Researcher: The target is a DNA polymerase beta domain protein region from Fusobacteriaceae.

Target sequence: MTLETFKNILIAENIFEKYKIDKIGIFGSTARGEDGKDIDVLVEDTDYKKWINLKKEFEEKTNISLDIMIEKYANPIVLMRAKKEIVYVTKYS

Starting minibinder: SSLIEQLKKYMSESSVERVISKFREFAKDGGGEVDEEELEFALENVPYMVDLKEFLSPKSREILRALFRELQ

Co-folded model of the target and the binder:
Amino acid sequence: MTLETFKNILIAENIFEKYKIDKIGIFGSTARGEDGKDIDVLVEDTDYKKWINLKKEFEEKTNISLDIMIEKYANPIVLMRAKKEIVYVTKYS
Amino acid sequence: SSLIEQLKKYMSESSVERVISKFREFAKDGGGEVDEEELEFALENVPYMVDLKEFLSPKSREILRALFRELQ
């Protein structure tokens, strides 16, 4: 799945409003323009029950793995590497 | 515990300590104890908690699952 397709699905399924998400950071192969079977995303909210529900809904609908990194629990070096290639998406962008 | 010694075959002692610390934060933020679904999500986050350039081996994941259950 490409970054553009991922964003279009998030908008079409009203994900930003449904899960009260201001932005999602895309990193890894999808951020580098690859078309793969997993998507790495960075999120800030520590209410991880909503991330579990988002992951389930997205994976059920698309059969694409959504791998969610929560900033608070991330290793600082891993986070710094992700942020170098990160692409933020919002309901407006 | 014996699970910690088993994990040291696959990751450094400092990485094991970091994973334990981050899991405790994760459990606290969720209200104390995690259910099975939350435990699996925590396991998926382990590569991000430690600078692992590779996916967790099935054996490492199995040992970590047992360790997280023991920590609760």

Every structure and binding outcome here is computed, and none has been measured.

Suppose the binder carries Glu38 to Gln and Asn45 to Gln. Is it predicted to become a poorer binder?

Modeller: No, a far better one, and it becomes the incumbent. Both substitutions sit in helix 3. Asn45 hydrogen-bonds to the target's Ile68 backbone, while the longer Gln also reaches that of Ile70. Gln38 keeps Glu's contact with target Tyr48 but gives up Ile52 and a salt bridge to Lys49. The extra backbone bonding may explain the gain, though this candidate cannot separate the substitutions.

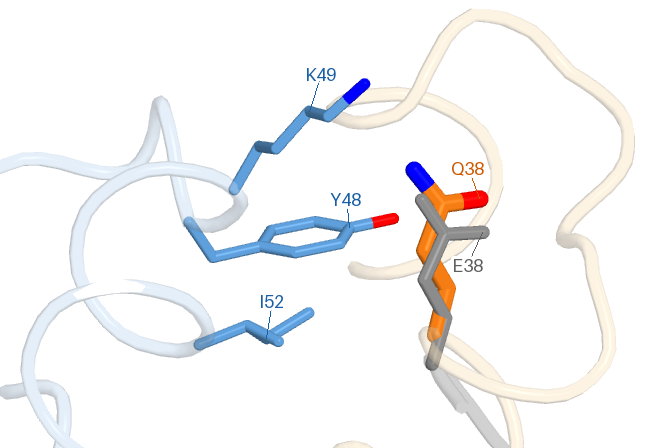
Binder Glu38 to Gln beside target Tyr48, Lys49 and Ile52, with the old side chain gray, the new one orange and target residues blue. These views use one predicted model apiece and draw its polar contacts as dashes; a bond that most other predictions lack is treated as absent in the text.

Researcher: Tag the prediction for Phe26 to Ala with Asp29 to Glu: better, worse or tie?

Modeller: Worse, by a wide margin. In helix 2, Phe26 lies against the target's Tyr48 and Tyr73, whereas Ala only grazes Tyr48. Asp29 forms a salt bridge with target Lys72 and a hydrogen bond with Tyr73, but Glu finds no lasting partner. Either loss could be responsible.

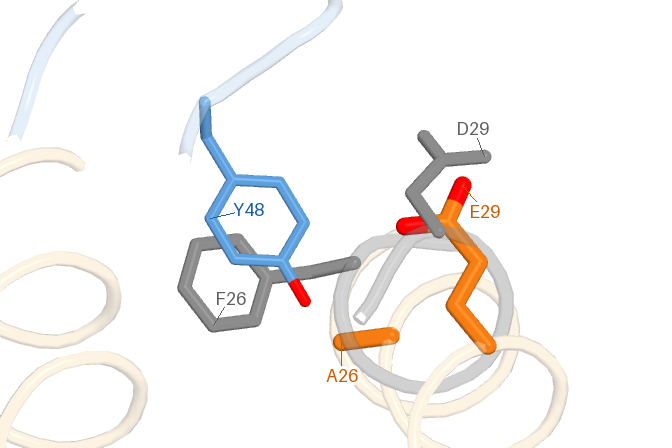
Phe26 to Ala and Asp29 to Glu near target Tyr48, with the old binder laid onto the new pose.

Researcher: Up, down or flat: predicted binding after Ala27 to Phe and Phe41 to Trp?

Modeller: Sharply down. Phe41, in helix 3, nestles among the target's Tyr48, Trp51, Ile52, Ile68 and Ile70. Trp loses Trp51 and Ile68, while Phe27 in helix 2 makes no stable target contact. The larger ring may fit this hydrophobic patch poorly, but Phe27 could share the blame.

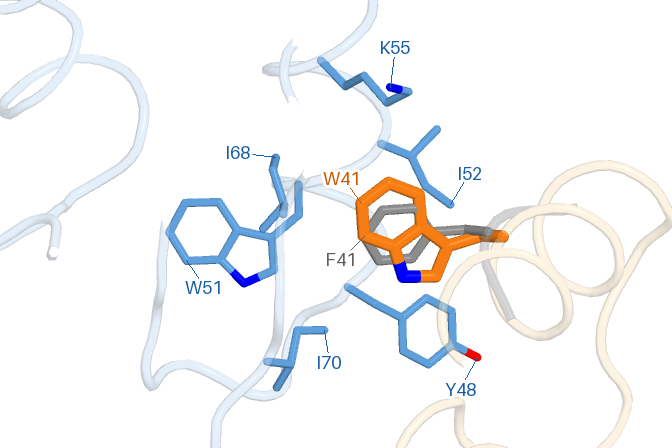
Phe41 to Trp among target Tyr48, Trp51, Ile52, Lys55, Ile68 and Ile70.

Researcher: If we swap in Glu37 to Lys and Gln45 to Ile, does the modelled hold change?

Modeller: Yes, it weakens greatly, and the binder cannot be placed reliably. There are no trustworthy new contacts to read. Still, Lys replaces the helix 3 acid that pairs with target Lys56, and Ile's side chain cannot make Gln45's hydrogen bonds to the target backbone. Both are plausible costs.

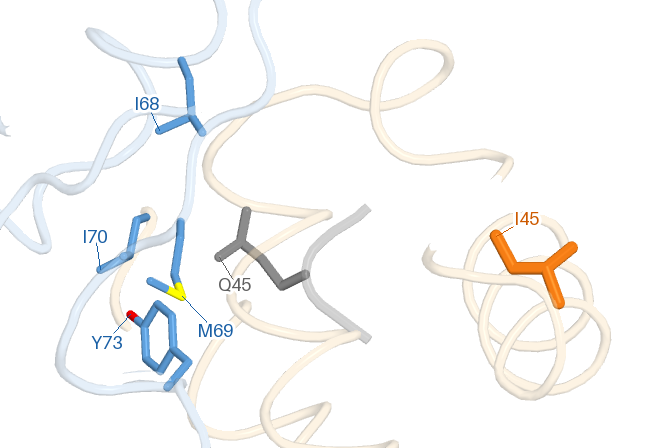
Gln45 to Ile near target Ile68, Met69, Ile70 and Tyr73, with the variant laid onto the earlier pose.

Researcher: Tell me what Glu37 to Asp does to predicted affinity.

Modeller: It leaves it about unchanged. The shorter acid loses contact with target Ile52 but keeps the Lys56 salt bridge, so the Ile52 contact seems dispensable.

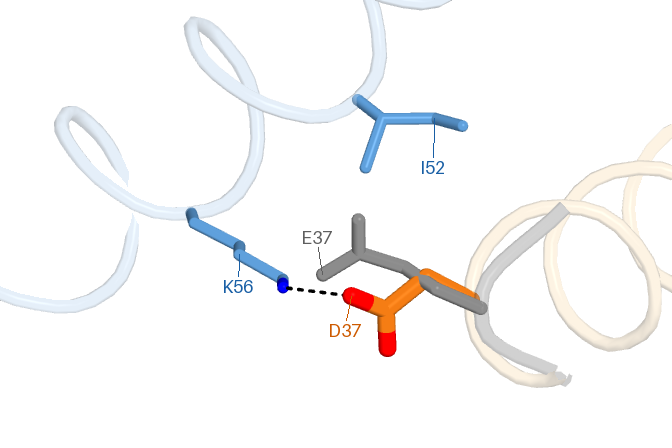
Glu37 to Asp beside target Ile52 and Lys56.

Researcher: Is predicted binding lower or higher after Ile4 to Val?

Modeller: Neither; essentially the same. This position is in helix 1, and neither side chain has a lasting contact with the target.

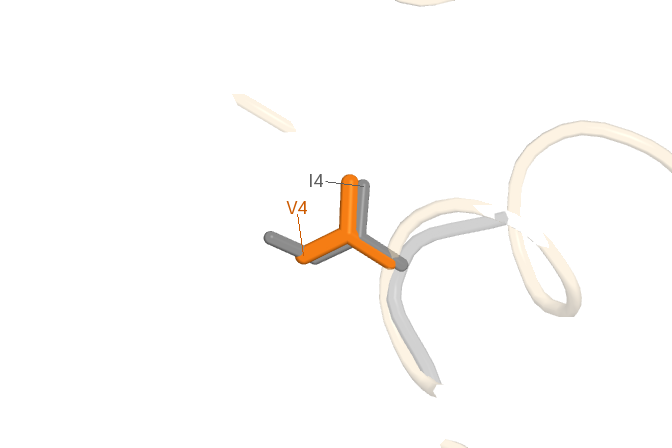
Ile4 to Val, with no target residue close enough to draw.

Researcher: Suppose the binder's own Tyr48 goes to Ile. Would we expect a poorer binder?

Modeller: Yes, a poorer one. This helix 3 position keeps its contact with target Met69 and its backbone hydrogen bond to Asn75, and even adds Ala74. However, binder Phe41 loses target Trp51 and Ile68, and Gln45 loses its bond to the Ile70 backbone. Replacing the ring with a branched chain may shift how the helix sits.

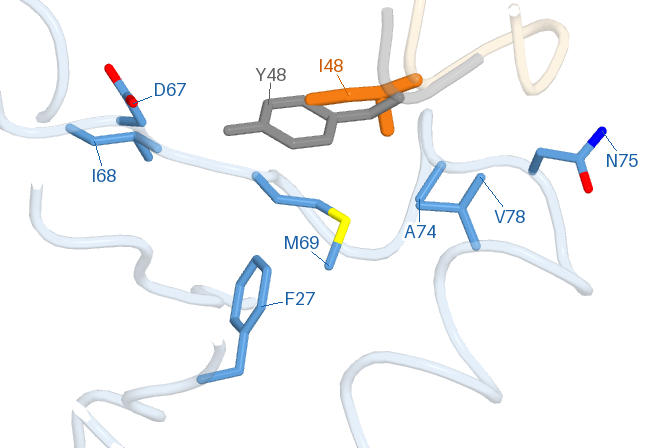
Binder Tyr48 to Ile near target Phe27, Asp67, Ile68, Met69, Ala74, Asn75 and Val78.

Researcher: Better, worse or tie for Val50 to Ile, as predicted?

Modeller: Better, and it is the new incumbent. Val50, in the loop after helix 3, has no stable target contact. With Ile, its backbone hydrogen-bonds to target Asn75, while binder Met49 loses such a bond. Binder Arg18 now meets Asn75, Gln45 leans on Ile70, and Leu52 reaches Ile77, although Asp51 lets go of Val78 and Arg81. The benefit looks indirect, perhaps from resettling the loop.

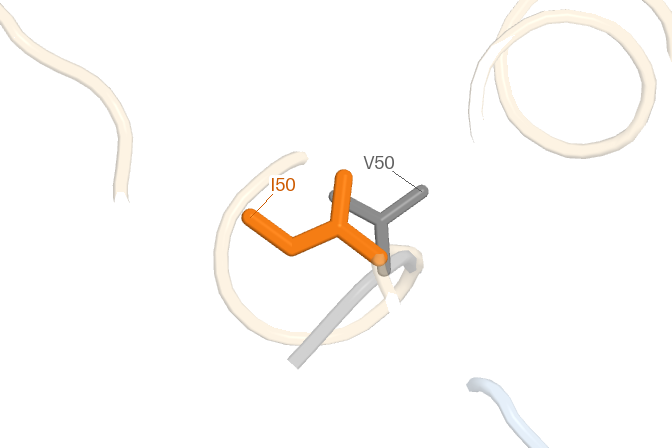
Val50 to Ile, with no target residue near enough to be shown.

Researcher: Does modelled binding go up, down or stay flat after Ala27 to Val?

Modeller: Flat. Either side chain only brushes target Tyr48 from helix 2, so the added bulk finds little to do.

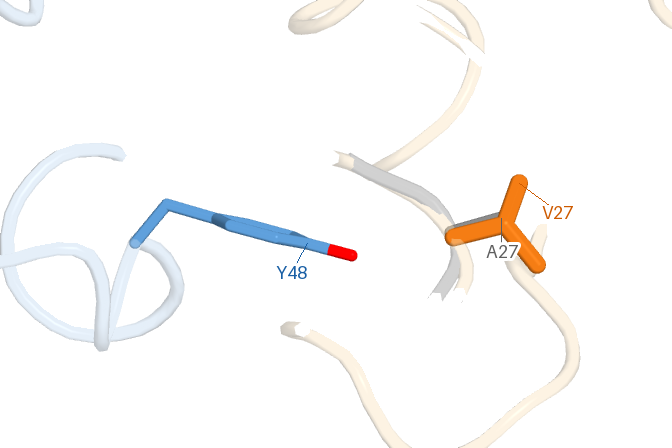
Ala27 to Val beside target Tyr48.

Researcher: With Glu25 to Asp, is the binder expected to hold on any differently?

Modeller: Not really. Glu25, in helix 2, just skims the target's Lys72 and Tyr73. Asp rests more closely against Tyr73, with no evident benefit.

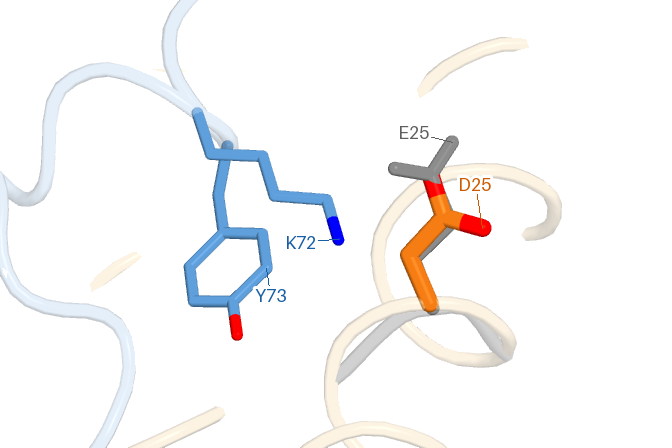
Glu25 to Asp beside target Lys72 and Tyr73.

Researcher: What does returning Gln38 to Glu do to computed affinity?

Modeller: It leaves it much as it is. Glu keeps the contact with target Tyr48 and restores the Lys49 salt bridge, which apparently adds little. This suggests that Gln45 supplies most of the first candidate's gain. The incumbent keeps Gln38.

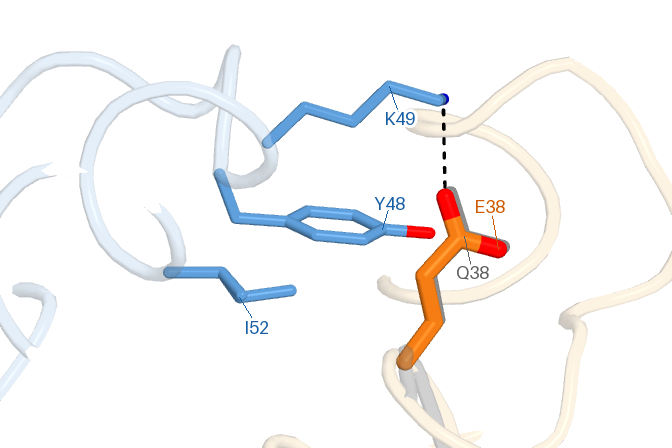
Gln38 to Glu beside target Tyr48, Lys49 and Ile52.

Researcher: Is predicted binding lower or higher after Lys22 to Arg together with Glu37 to Asp?

Modeller: Neither. In helix 2, Arg22 stays against target Tyr73 but lacks Lys22's hydrogen bond to the Lys72 backbone. Asp37 again keeps the Lys56 salt bridge, and binder Tyr48 gains a hydrogen bond to target Asp40. These exchanges may simply be minor, or may cancel.

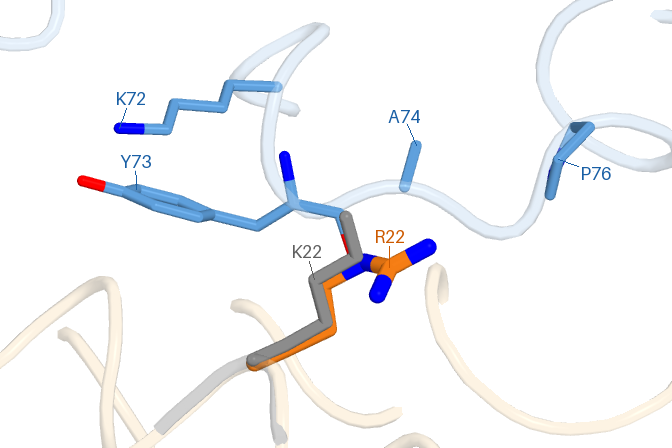
Lys22 to Arg near target Lys72, Tyr73, Ala74 and Pro76.

Researcher: Suppose Glu44 to Arg and Met49 to Gln are present. Is the predicted binding poorer?

Modeller: No, about as good as before. Both are in helix 3. Glu44 hardly reaches target Lys55, and Arg puts a like charge near it. Gln49 trades Met's packing against target Tyr73 for a hydrogen bond to that residue's backbone, and its own backbone bonds to Asn75. New polar contacts, including a salt bridge from binder Glu25 to target Lys72, may offset any repulsion.

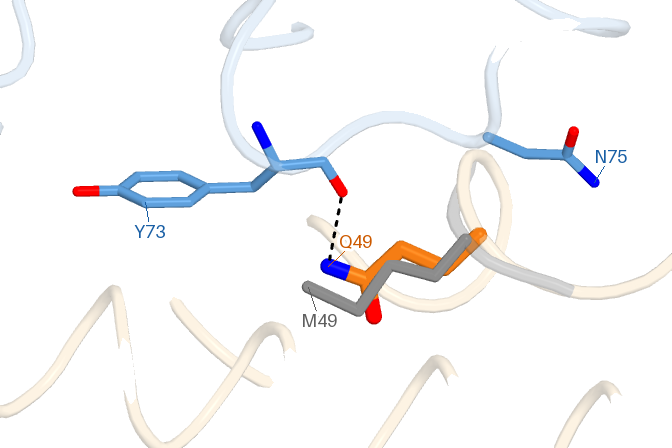
Met49 to Gln beside target Tyr73 and Asn75.

Researcher: Tag the prediction for binder Tyr48 to Leu: better, worse or tie?

Modeller: Worse. Leu retains target Met69 and the Asn75 backbone bond, but loses the contact that Tyr makes with Ile68 in the incumbent. As with Ile here, binder Phe41 parts from target Trp51, and Gln45 from the Ile70 backbone. Hydrophobic bulk alone seems insufficient.

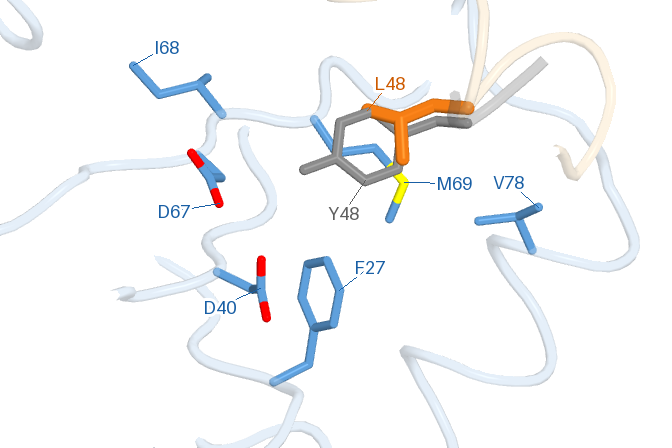
Binder Tyr48 to Leu near target Phe27, Asp40, Asp67, Ile68, Met69 and Val78.

Researcher: Up, down or flat: expected binding after Leu52 to Phe?

Modeller: Flat. From the loop, Leu52 touches the target's Ile77, Val78 and Arg81. Phe keeps Ile77 and Arg81 but drops Val78, so this patch appears to accept either hydrophobic shape.

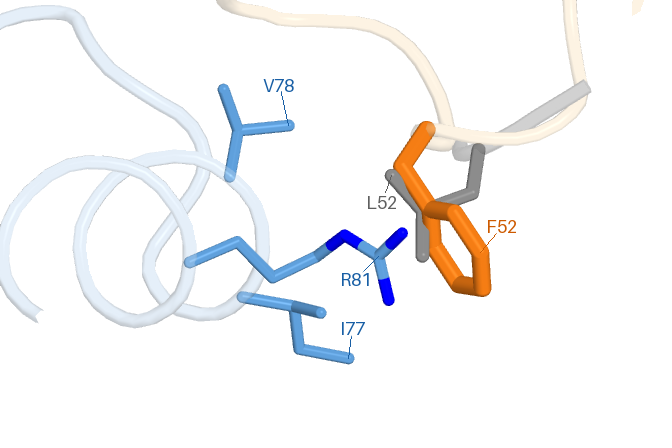
Binder Leu52 to Phe beside target Ile77, Val78 and Arg81.

Researcher: If we swap in binder Tyr48 to His, does the predicted hold differ?

Modeller: Not really; much the same. His keeps target Met69 and the Asn75 backbone bond, and exchanges the Ile68 contact for a hydrogen bond to Asp67. Since Ile and Leu both fare worse, the position seems to prefer a flat ring with a polar group.

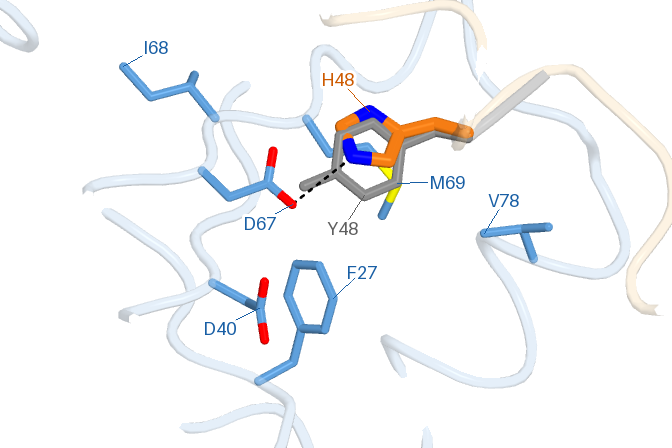
Binder Tyr48 to His near target Phe27, Asp40, Asp67, Ile68, Met69 and Val78.

Researcher: Tell me what Phe26 to Asn does to modelled affinity.

Modeller: It lowers it greatly, and no dependable bound arrangement emerges. A small amide presumably cannot replace the ring lying against the target's Tyr48 and Tyr73. This substitution comes alone, so it singles out Phe26 as important and fits the earlier loss involving Ala.

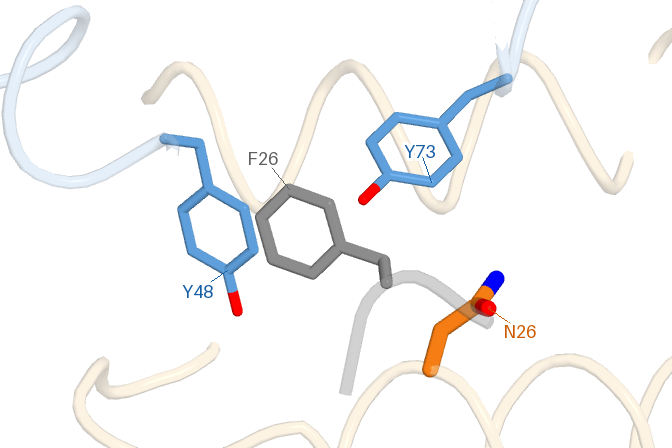
Phe26 to Asn near target Tyr48 and Tyr73, with the variant laid onto the earlier pose.

Researcher: Is predicted binding lower or higher after Arg18 to His and Glu37 to Arg?

Modeller: Lower. In helix 2, His18 loses Arg's contact with target Asn75. Arg37 hydrogen-bonds to target Asn53 but gives up Ile52 and the Lys56 salt bridge. Binder Ile50 also loses its bond to Asn75. The charge reversal is a reasonable suspect, though its effect is not isolated.

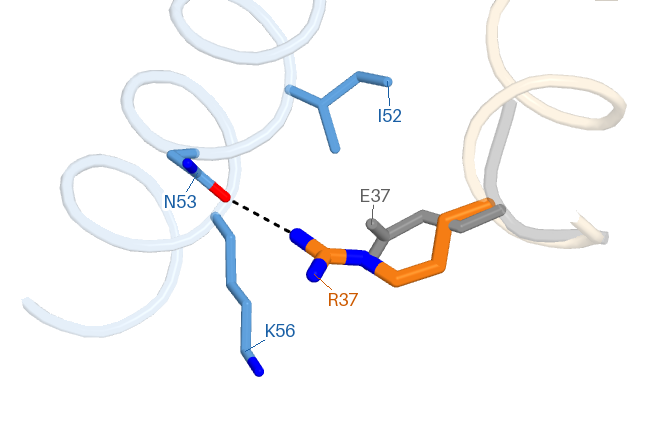
Glu37 to Arg beside target Ile52, Asn53 and Lys56.

Researcher: Which design comes out best overall?

Modeller: The incumbent carrying Glu38 to Gln, Asn45 to Gln and Val50 to Ile. It is predicted to bind far better than the starting design, with a confidently modelled interface.

Final sequence: SSLIEQLKKYMSESSVERVISKFREFAKDGGGEVDEEQLEFALEQVPYMIDLKEFLSPKSREILRALFRELQ

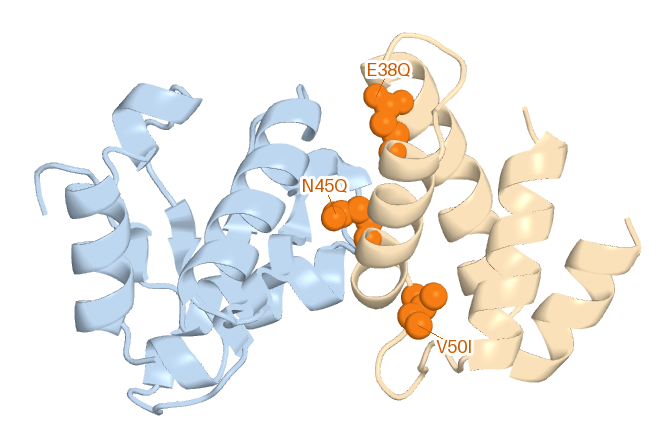
The final complex, with the target pale blue, the binder pale orange and side chains that differ from the start as orange spheres.

Researcher: What does this target want from a binder?

Modeller: The predictions favor binder Phe26 against the target's Tyr48 and Tyr73, and Phe41 in the hydrophobic patch around Trp51, Ile68 and Ile70. They favor Gln45 for reaching the target backbone at Ile68 and Ile70, Tyr or His at binder position 48 beside target Met69, and Ile50 in the loop by target Asn75. Asp29 facing target Lys72 and an acid at 37 facing Lys56 look worth keeping, though those charges are removed or displaced only alongside other substitutions. Binder positions 4, 25, 27, 38 and 52 tolerate the modest changes tried.

The predictions argue against small side chains at binder position 26 and branched aliphatic ones at 48. More tentatively, since the evidence comes from paired substitutions, they disfavor Trp at 41, Ile at 45 and a positive charge at 37.